# Fitting a Minibinder to Archaeal Ribosomal Protein uS19

Let's begin with the surface our binder covers. The target is the archaeal small ribosomal subunit protein uS19, and the site is where its N-terminal helix and loop meet a stretch from much later in the chain. The patch offers hydrophobic side chains, exposed backbone groups and a negatively charged glutamate. No affinity experiments stand behind what follows: structures and outcomes alike are computed.

Here is the target: MALRELKFYGKSQEELKQMSIKEFAQLVPARQRRSLLKGFSDAQKSFLKKLEKKGNNVKTHCRNMIVIPQLLDRNIMIYSGKEFVPLTITVEMLGHYLGEFVMTRRKVSHNAPGIGATKSSSSISVR

And here is the starting binder, 64 residues long: PSIRERLVSFLMENGLSYREARRFLRVMERQGFSEDEIREALEELKEMSRARILRFVRFIIRNN

Modelled complex:
Amino acid sequence: MALRELKFYGKSQEELKQMSIKEFAQLVPARQRRSLLKGFSDAQKSFLKKLEKKGNNVKTHCRNMIVIPQLLDRNIMIYSGKEFVPLTITVEMLGHYLGEFVMTRRKVSHNAPGIGATKSSSSISVR
Amino acid sequence: PSIRERLVSFLMENGLSYREARRFLRVMERQGFSEDEIREALEELKEMSRARILRFVRFIIRNN
């Protein structure tokens, strides 16, 4: 509970959730500010409407959506390129793009061509 | 060690610099957190992953 009482941007979390998008845009870096002031795409607006209606667990492909205070504490499903991955929105994500918090679950596994990737001996061979 | 010293040490064990940990403590003090509230905050931070601790603390100090 104590951490939830911390203020940032000079405001409590409740105050941030009541801000308009235009007001919030003044708190973020210029690139994100210009994007927020231009307005959301149709896909982004659709996501926000579904989230308002359903509350949680709404799927979205909008990896380029900037995290705004209205998303705080929500659980969403964001597309990772292969599957939808759950993400809970926390305060330190504000102003970042949703895609920054999603990674594909199937990273290239480390396999060797060498084991262990090894470029072990091949790096020793001269080139 | 005092609760303030314990908080600073915990944050440094998780990858924050001394300056970052002290700034975080200073934010809490300036916002009027009591020693009991700082203790509760430390227990909450202990439940977070290291990656989240770093992002959260840096977010708070950057935005205060």

On the binder's second helix, Phe24 rests on target Leu6 and Gln31 hydrogen-bonds to the backbone of target Lys7. The third helix covers the target's first residues, while the fourth spans from target Leu3, Leu6, Phe8 and Tyr9 across to Val91 and Glu92.

Each round makes one swap in the parent sequence, meaning the best binder so far. The swapped residue always belongs to the binder.

## Round 1: Proline in place of Phe59

The variant with proline in place of Phe59 is predicted to bind more weakly than the parent sequence. From the fourth helix, the phenylalanine ring bridges target Phe8, Tyr9, Val91 and Glu92. Proline instead meets Glu92, His96 and Phe101, and binder Arg52, Arg55 and Phe56 each lose some packing. Proline probably distorts the helix as well as removing the ring. The starting design remains our parent.

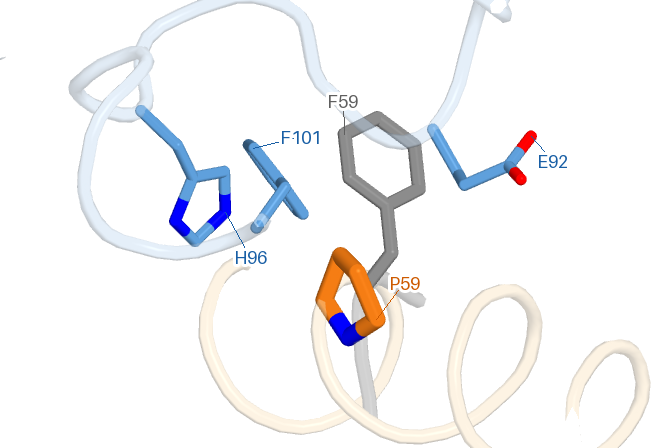
Proline in place of Phe59 near target Glu92, His96 and Phe101, with the old binder laid onto the new pose, the old side chain gray, the new one orange and target residues blue. Throughout, dashed lines are the polar contacts of just the one model drawn; the text follows the consensus of the predictions, so the two can differ.

## Round 2: Leucine in place of Glu37

If we put leucine in place of Glu37, predicted binding drops sharply. This third-helix glutamate only grazes target Ala2, yet the variant cannot be placed reliably on the target. Such a faint contact doesn't explain the loss.

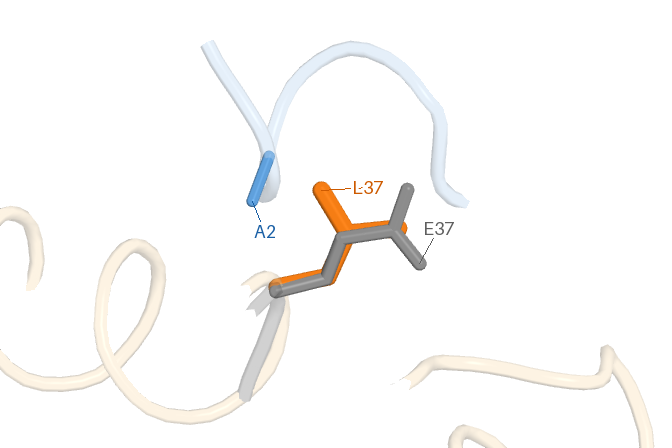
Leucine in place of Glu37 near target Ala2, with the variant laid onto the earlier pose.

## Round 3: Leucine in place of Phe33

With leucine in place of Phe33, the binder's modelled hold on the target is weaker. Phe33 sits in the loop between the second and third helices, covering target Ala2, Glu5 and Leu6. Leucine reaches only Leu6, which binder Gln31 now touches too. Being hydrophobic is apparently not enough here, and the breadth of the ring seems to matter.

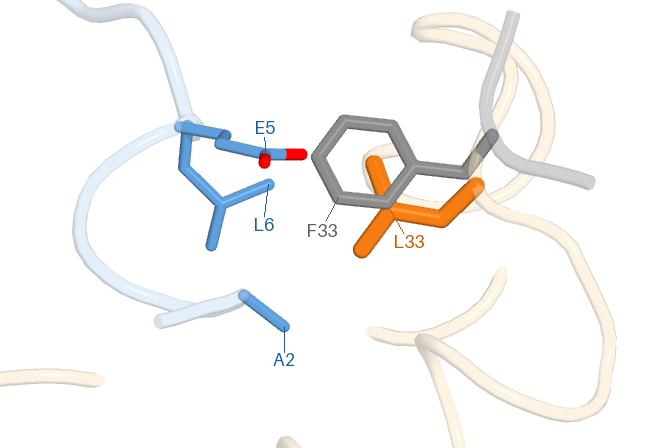
Leucine in place of Phe33, with target Ala2, Glu5 and Leu6.

## Round 4: Asparagine in place of Arg52

Let's talk about asparagine in place of Arg52. It hurts predicted binding badly. The arginine, on the fourth helix, lies against target Thr90 and forms a salt bridge with Glu92. Asparagine is short and neutral, so it cannot supply that charge pairing. This is a plausible cause, though the variant's position is too uncertain for us to read its contacts.

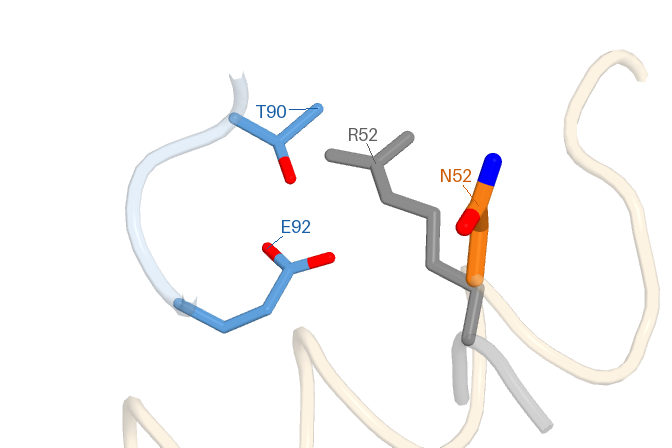
Asparagine in place of Arg52, with target Thr90 and Glu92.

## Round 5: Threonine in place of Arg52

We modify the binder with threonine in place of Arg52, and its computed affinity falls steeply. Again, no trustworthy arrangement of the complex emerges. Threonine has neither arginine's reach toward target Thr90 nor a charge to offer Glu92, which suggests that polarity alone is a poor substitute.

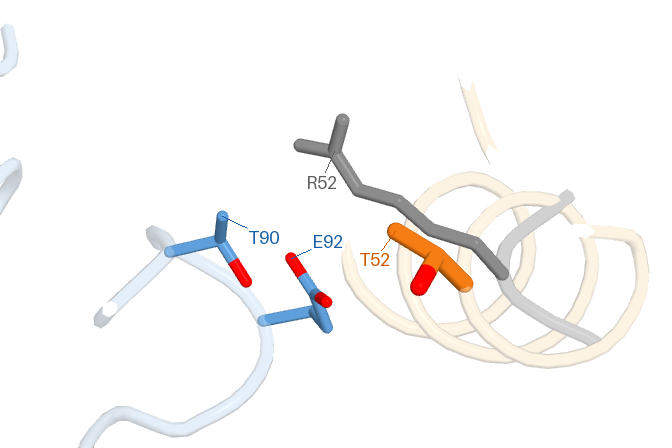
Threonine in place of Arg52, with target Thr90 and Glu92.

## Round 6: Glutamine in place of Asn63

Benchmarked against the parent sequence, glutamine in place of Asn63 ranks lower for predicted binding. At the end of the fourth helix, Asn63 leans on target Tyr9, and their backbones share a hydrogen bond. Glutamine touches Phe8 as well as Tyr9, but that bond disappears. Perhaps accommodating the longer side chain pulls the backbones out of alignment.

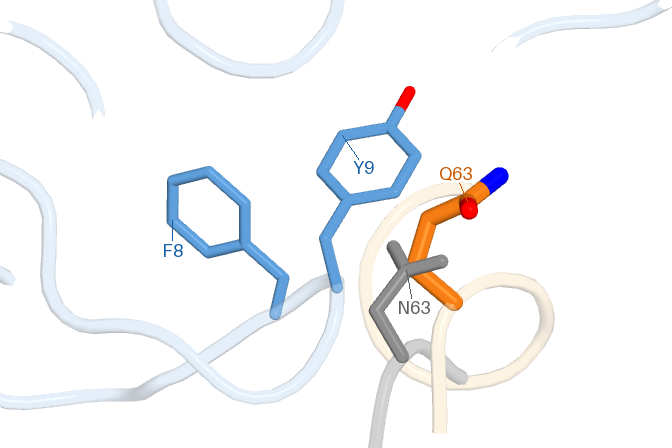
Glutamine in place of Asn63, with target Phe8 and Tyr9.

## Round 7: Valine in place of Ile60

The variant with valine in place of Ile60 is expected to bind more strongly than the parent sequence. At this fourth-helix position, both side chains nestle against target Leu6 and Phe8, so the contacts alone don't explain the gain. Valine keeps the branched, hydrophobic shape with one carbon fewer, and may simply fit more comfortably. We carry Val60 forward in the new parent sequence.

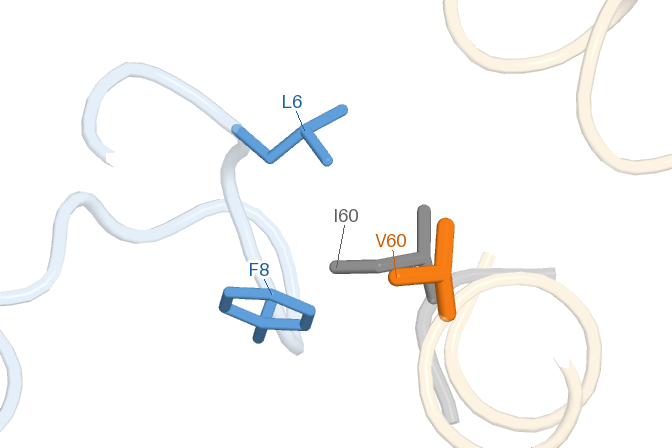
Valine in place of Ile60, with target Leu6 and Phe8.

## Round 8: Serine in place of Gln31

If we put serine in place of Gln31, modelled binding goes down a long way. Glutamine stretches from the second helix to lie along target Lys7 and hydrogen-bond to its backbone. Serine merely brushes Leu6. Its hydroxyl can make hydrogen bonds, but the side chain is probably too short to cross this gap.

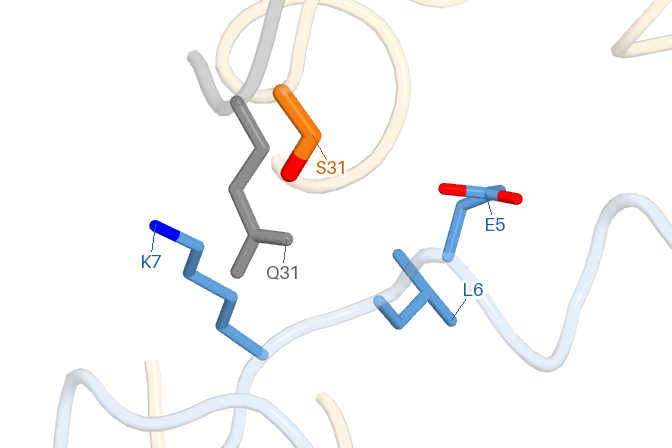
Serine in place of Gln31, with target Glu5, Leu6 and Lys7.

## Round 9: Aspartate in place of Asn63

With aspartate in place of Asn63, the binder's predicted grip is weaker. Aspartate contacts target Phe8 and Tyr9 and still hydrogen-bonds to the Tyr9 backbone, but the link is no longer backbone to backbone. Binder Phe59 also loses a contact with target Leu94 that it makes in the current parent. The end of the helix may be seated less well.

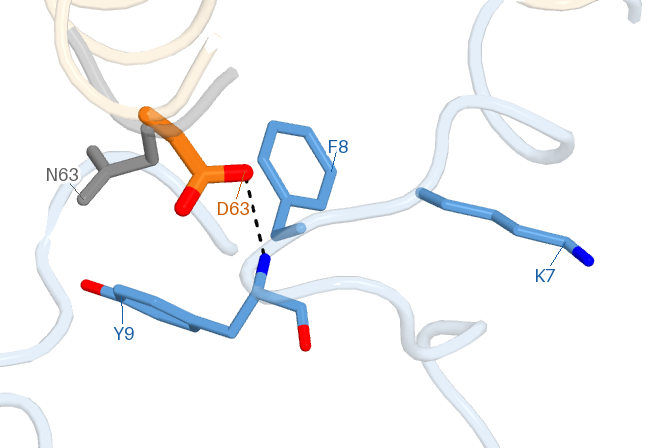
Aspartate in place of Asn63, with target Lys7, Phe8 and Tyr9.

## Round 10: Glutamate in place of Phe56

Let's turn to glutamate in place of Phe56. It does severe damage to computed binding. This fourth-helix ring sits among target Leu3, Leu6, Val91 and Glu92, whereas the variant finds no convincing way to dock. Glutamate is likely penalized both for burying a charge among hydrophobic groups and for approaching the like charge of Glu92.

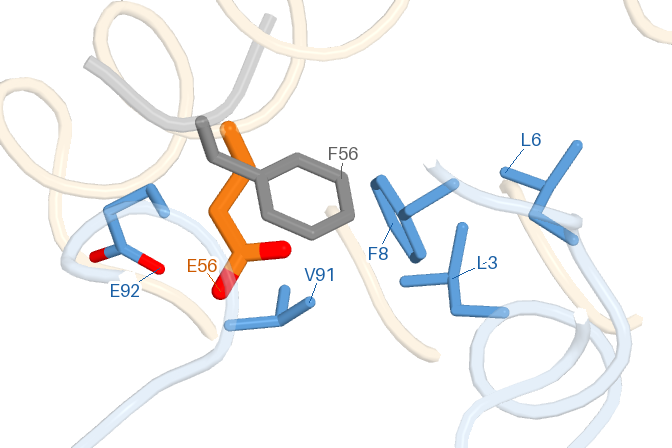
Glutamate in place of Phe56, with target Leu3, Leu6, Phe8, Val91 and Glu92.

## Round 11: Valine in place of Phe59

This time the swap is valine in place of Phe59, and predicted affinity plunges. In the current parent, the ring engages target Phe8, Val91, Glu92 and Leu94. Valine keeps Phe8 and Glu92 but lets go of Val91 and Leu94. It appears too small to fill the hydrophobic space between the two stretches of the target.

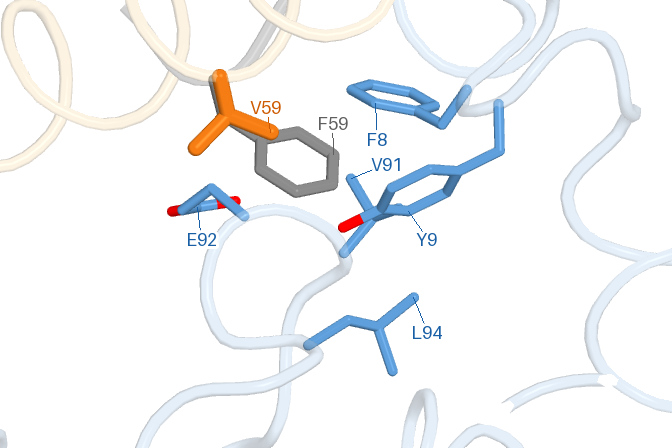
Valine in place of Phe59, with target Phe8, Tyr9, Val91, Glu92 and Leu94.

## Round 12: Glutamine in place of Phe59

Set against the parent sequence, glutamine in place of Phe59 ranks far lower for modelled binding. Glutamine touches target Glu92 and Phe101, abandoning Phe8, Val91 and Leu94, and binder Phe56 also leaves Val91. New contacts do appear: binder Arg55 meets target Met93, and binder Arg62 rests on and hydrogen-bonds to target His96. They seem a poor trade for the hydrophobic packing that every swap at this position has reduced.

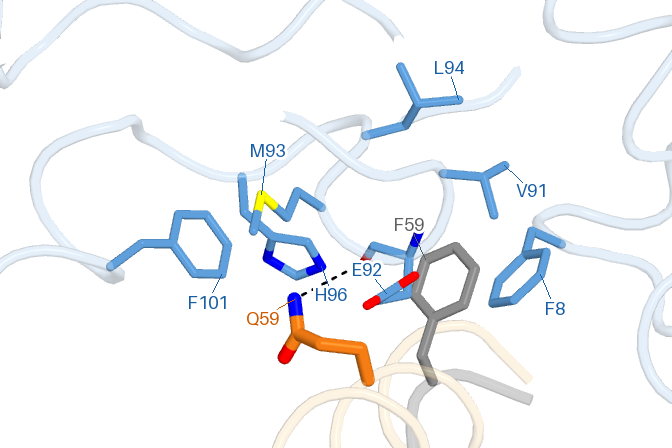
Glutamine in place of Phe59, with target Phe8, Val91, Glu92, Met93, Leu94, His96 and Phe101.

## Round 13: Valine in place of Arg52

The variant with valine in place of Arg52 is predicted to bind less well than the parent sequence. The salt bridge to target Glu92 and the packing against Thr90 vanish, leaving a glancing touch on Glu92. That again points to the value of a long, positive side chain. The penalty is milder than with asparagine or threonine, but those swaps were made in a different parent, so the comparison is loose.

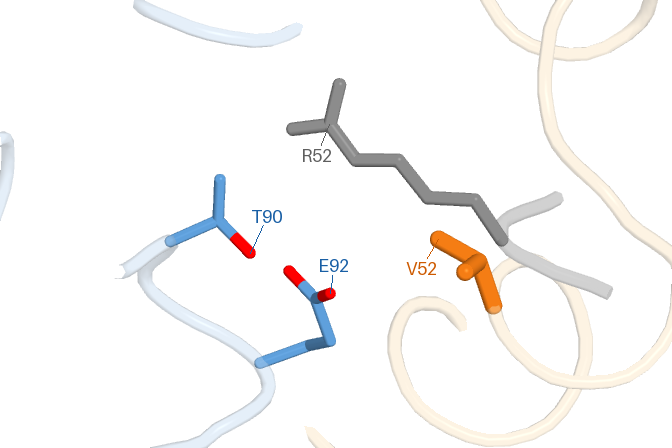
Valine in place of Arg52, with target Thr90 and Glu92.

## Round 14: Arginine in place of Glu44

If we put arginine in place of Glu44, binding is expected to go down. From the third helix, glutamate lies against target Met1 and Leu3 and hydrogen-bonds to the backbone of Ala2 and Leu3. The start of a helix exposes backbone NH groups, which suit a carboxylate well. Arginine's side chain cannot accept those bonds, and it keeps only the packing with Leu3.

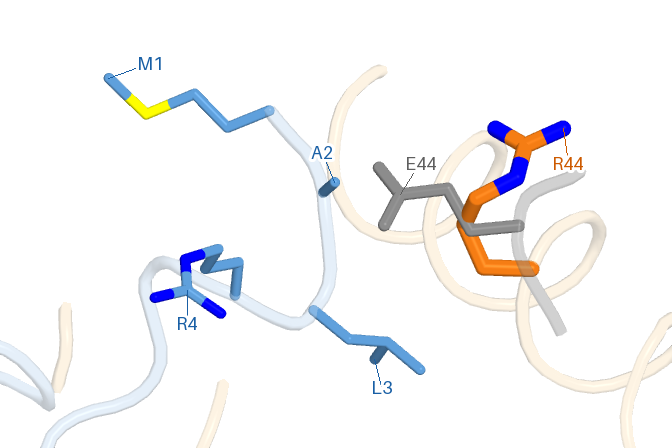
Arginine in place of Glu44, with target Met1, Ala2, Leu3 and Arg4.

## Round 15: Leucine in place of Glu37

With leucine in place of Glu37, now in the parent carrying Val60, the binder's computed hold is far weaker. Both side chains just skim target Ala2, so once more the contacts offer no explanation. The glutamate might support the binder's own fold, but that is a guess.

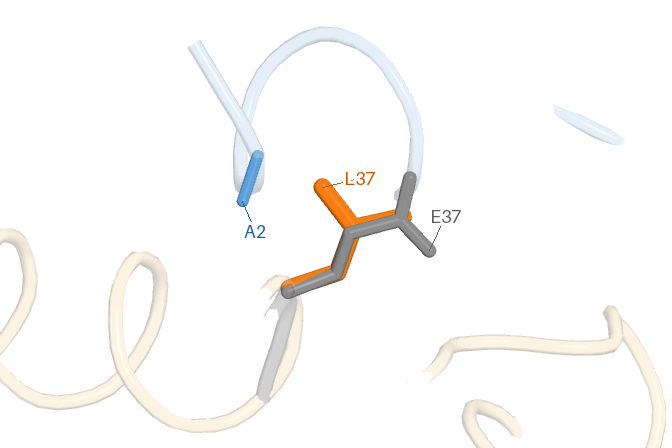
Leucine in place of Glu37 near target Ala2, with the old binder laid onto the new pose.

## Round 16: Histidine in place of Phe24

Now consider histidine in place of Phe24. It greatly harms predicted binding. Phe24 reaches from the second helix to cover target Leu6, and with histidine there the binder's placement becomes unreliable. Histidine is aromatic too, but smaller and much more polar, which probably makes it a poor neighbor for leucine.

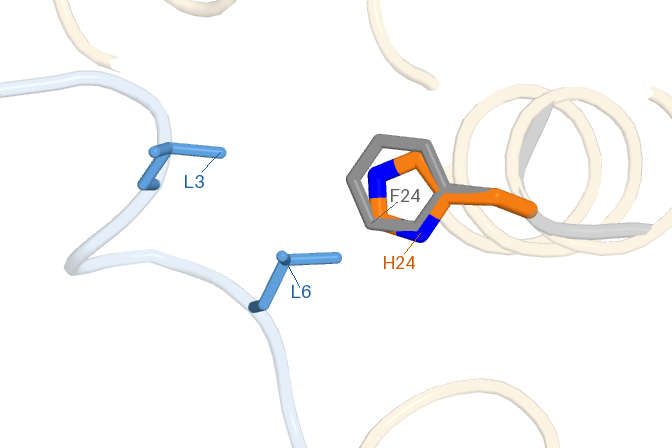
Histidine in place of Phe24 near target Leu3 and Leu6, with the variant laid onto the earlier pose.

## Round 17: Leucine in place of Glu44

We alter the binder with leucine in place of Glu44, and its modelled affinity falls heavily. Like arginine, leucine keeps the packing with target Leu3 but loses Met1 and the backbone hydrogen bonds. Binder Glu40 picks up a bond to the backbone of target Ala2, without rescuing the design. Together, these swaps suggest that position 44 needs a hydrogen-bond acceptor.

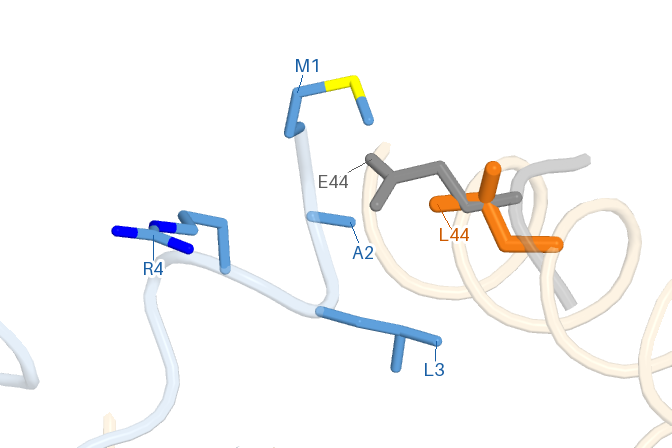
Leucine in place of Glu44, with target Met1, Ala2, Leu3 and Arg4.

## Round 18: Alanine in place of Asn63

Compared with the parent sequence, alanine in place of Asn63 ranks higher for predicted binding. Alanine keeps both the packing and the backbone-to-backbone hydrogen bond with target Tyr9, and adds contact with Phe8. Glutamine and aspartate also reach Phe8, but each gives up that backbone pairing. A small methyl group seems to allow both at once, and we keep this swap.

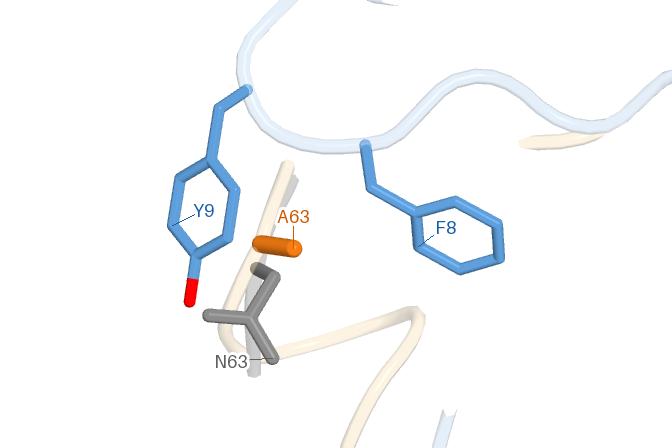
Alanine in place of Asn63, with target Phe8 and Tyr9.

## What this target wants from a binder

The best design carries valine in place of Ile60 and alanine in place of Asn63. Its interface is modelled with confidence, and it is predicted to bind far better than the starting design.

Here is its sequence: PSIRERLVSFLMENGLSYREARRFLRVMERQGFSEDEIREALEELKEMSRARILRFVRFVIRAN

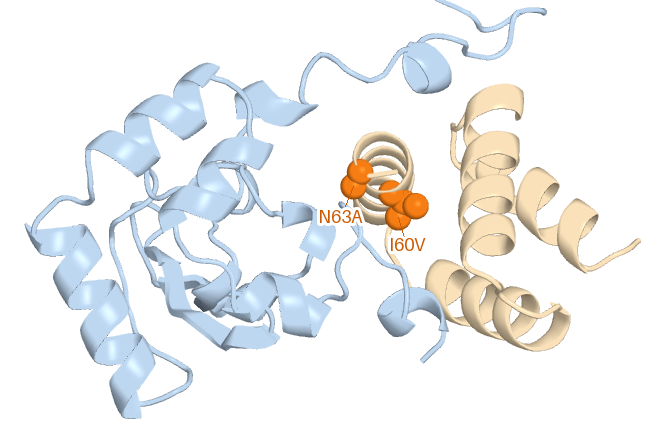
The whole final complex, with the target pale blue, the binder pale orange and the changed side chains, Val60 and Ala63, as orange spheres.

The predictions favor a broad hydrophobic center, with binder phenylalanines at 24, 33, 56 and 59 covering target Leu3, Leu6, Phe8, Val91 and Leu94. Beside those rings they favor compact side chains: valine at 60, which in the final design rests on target Phe8, and alanine at 63, which preserves the backbone bond to target Tyr9.

Around that center, they favor polar side chains with reach: binder Gln31 for the backbone of target Lys7, binder Glu44 for the start of the target's first helix, and binder Arg52 for target Glu92. They also prefer glutamate to leucine at binder position 37, for unclear reasons, even though it ends up near the like charge of target Glu5.

What the predictions discourage is trading the rings for smaller or polar side chains, putting proline or a buried charge in the fourth helix's binding face, shortening Gln31 or Arg52, and giving up the backbone hydrogen bonds at positions 44 and 63.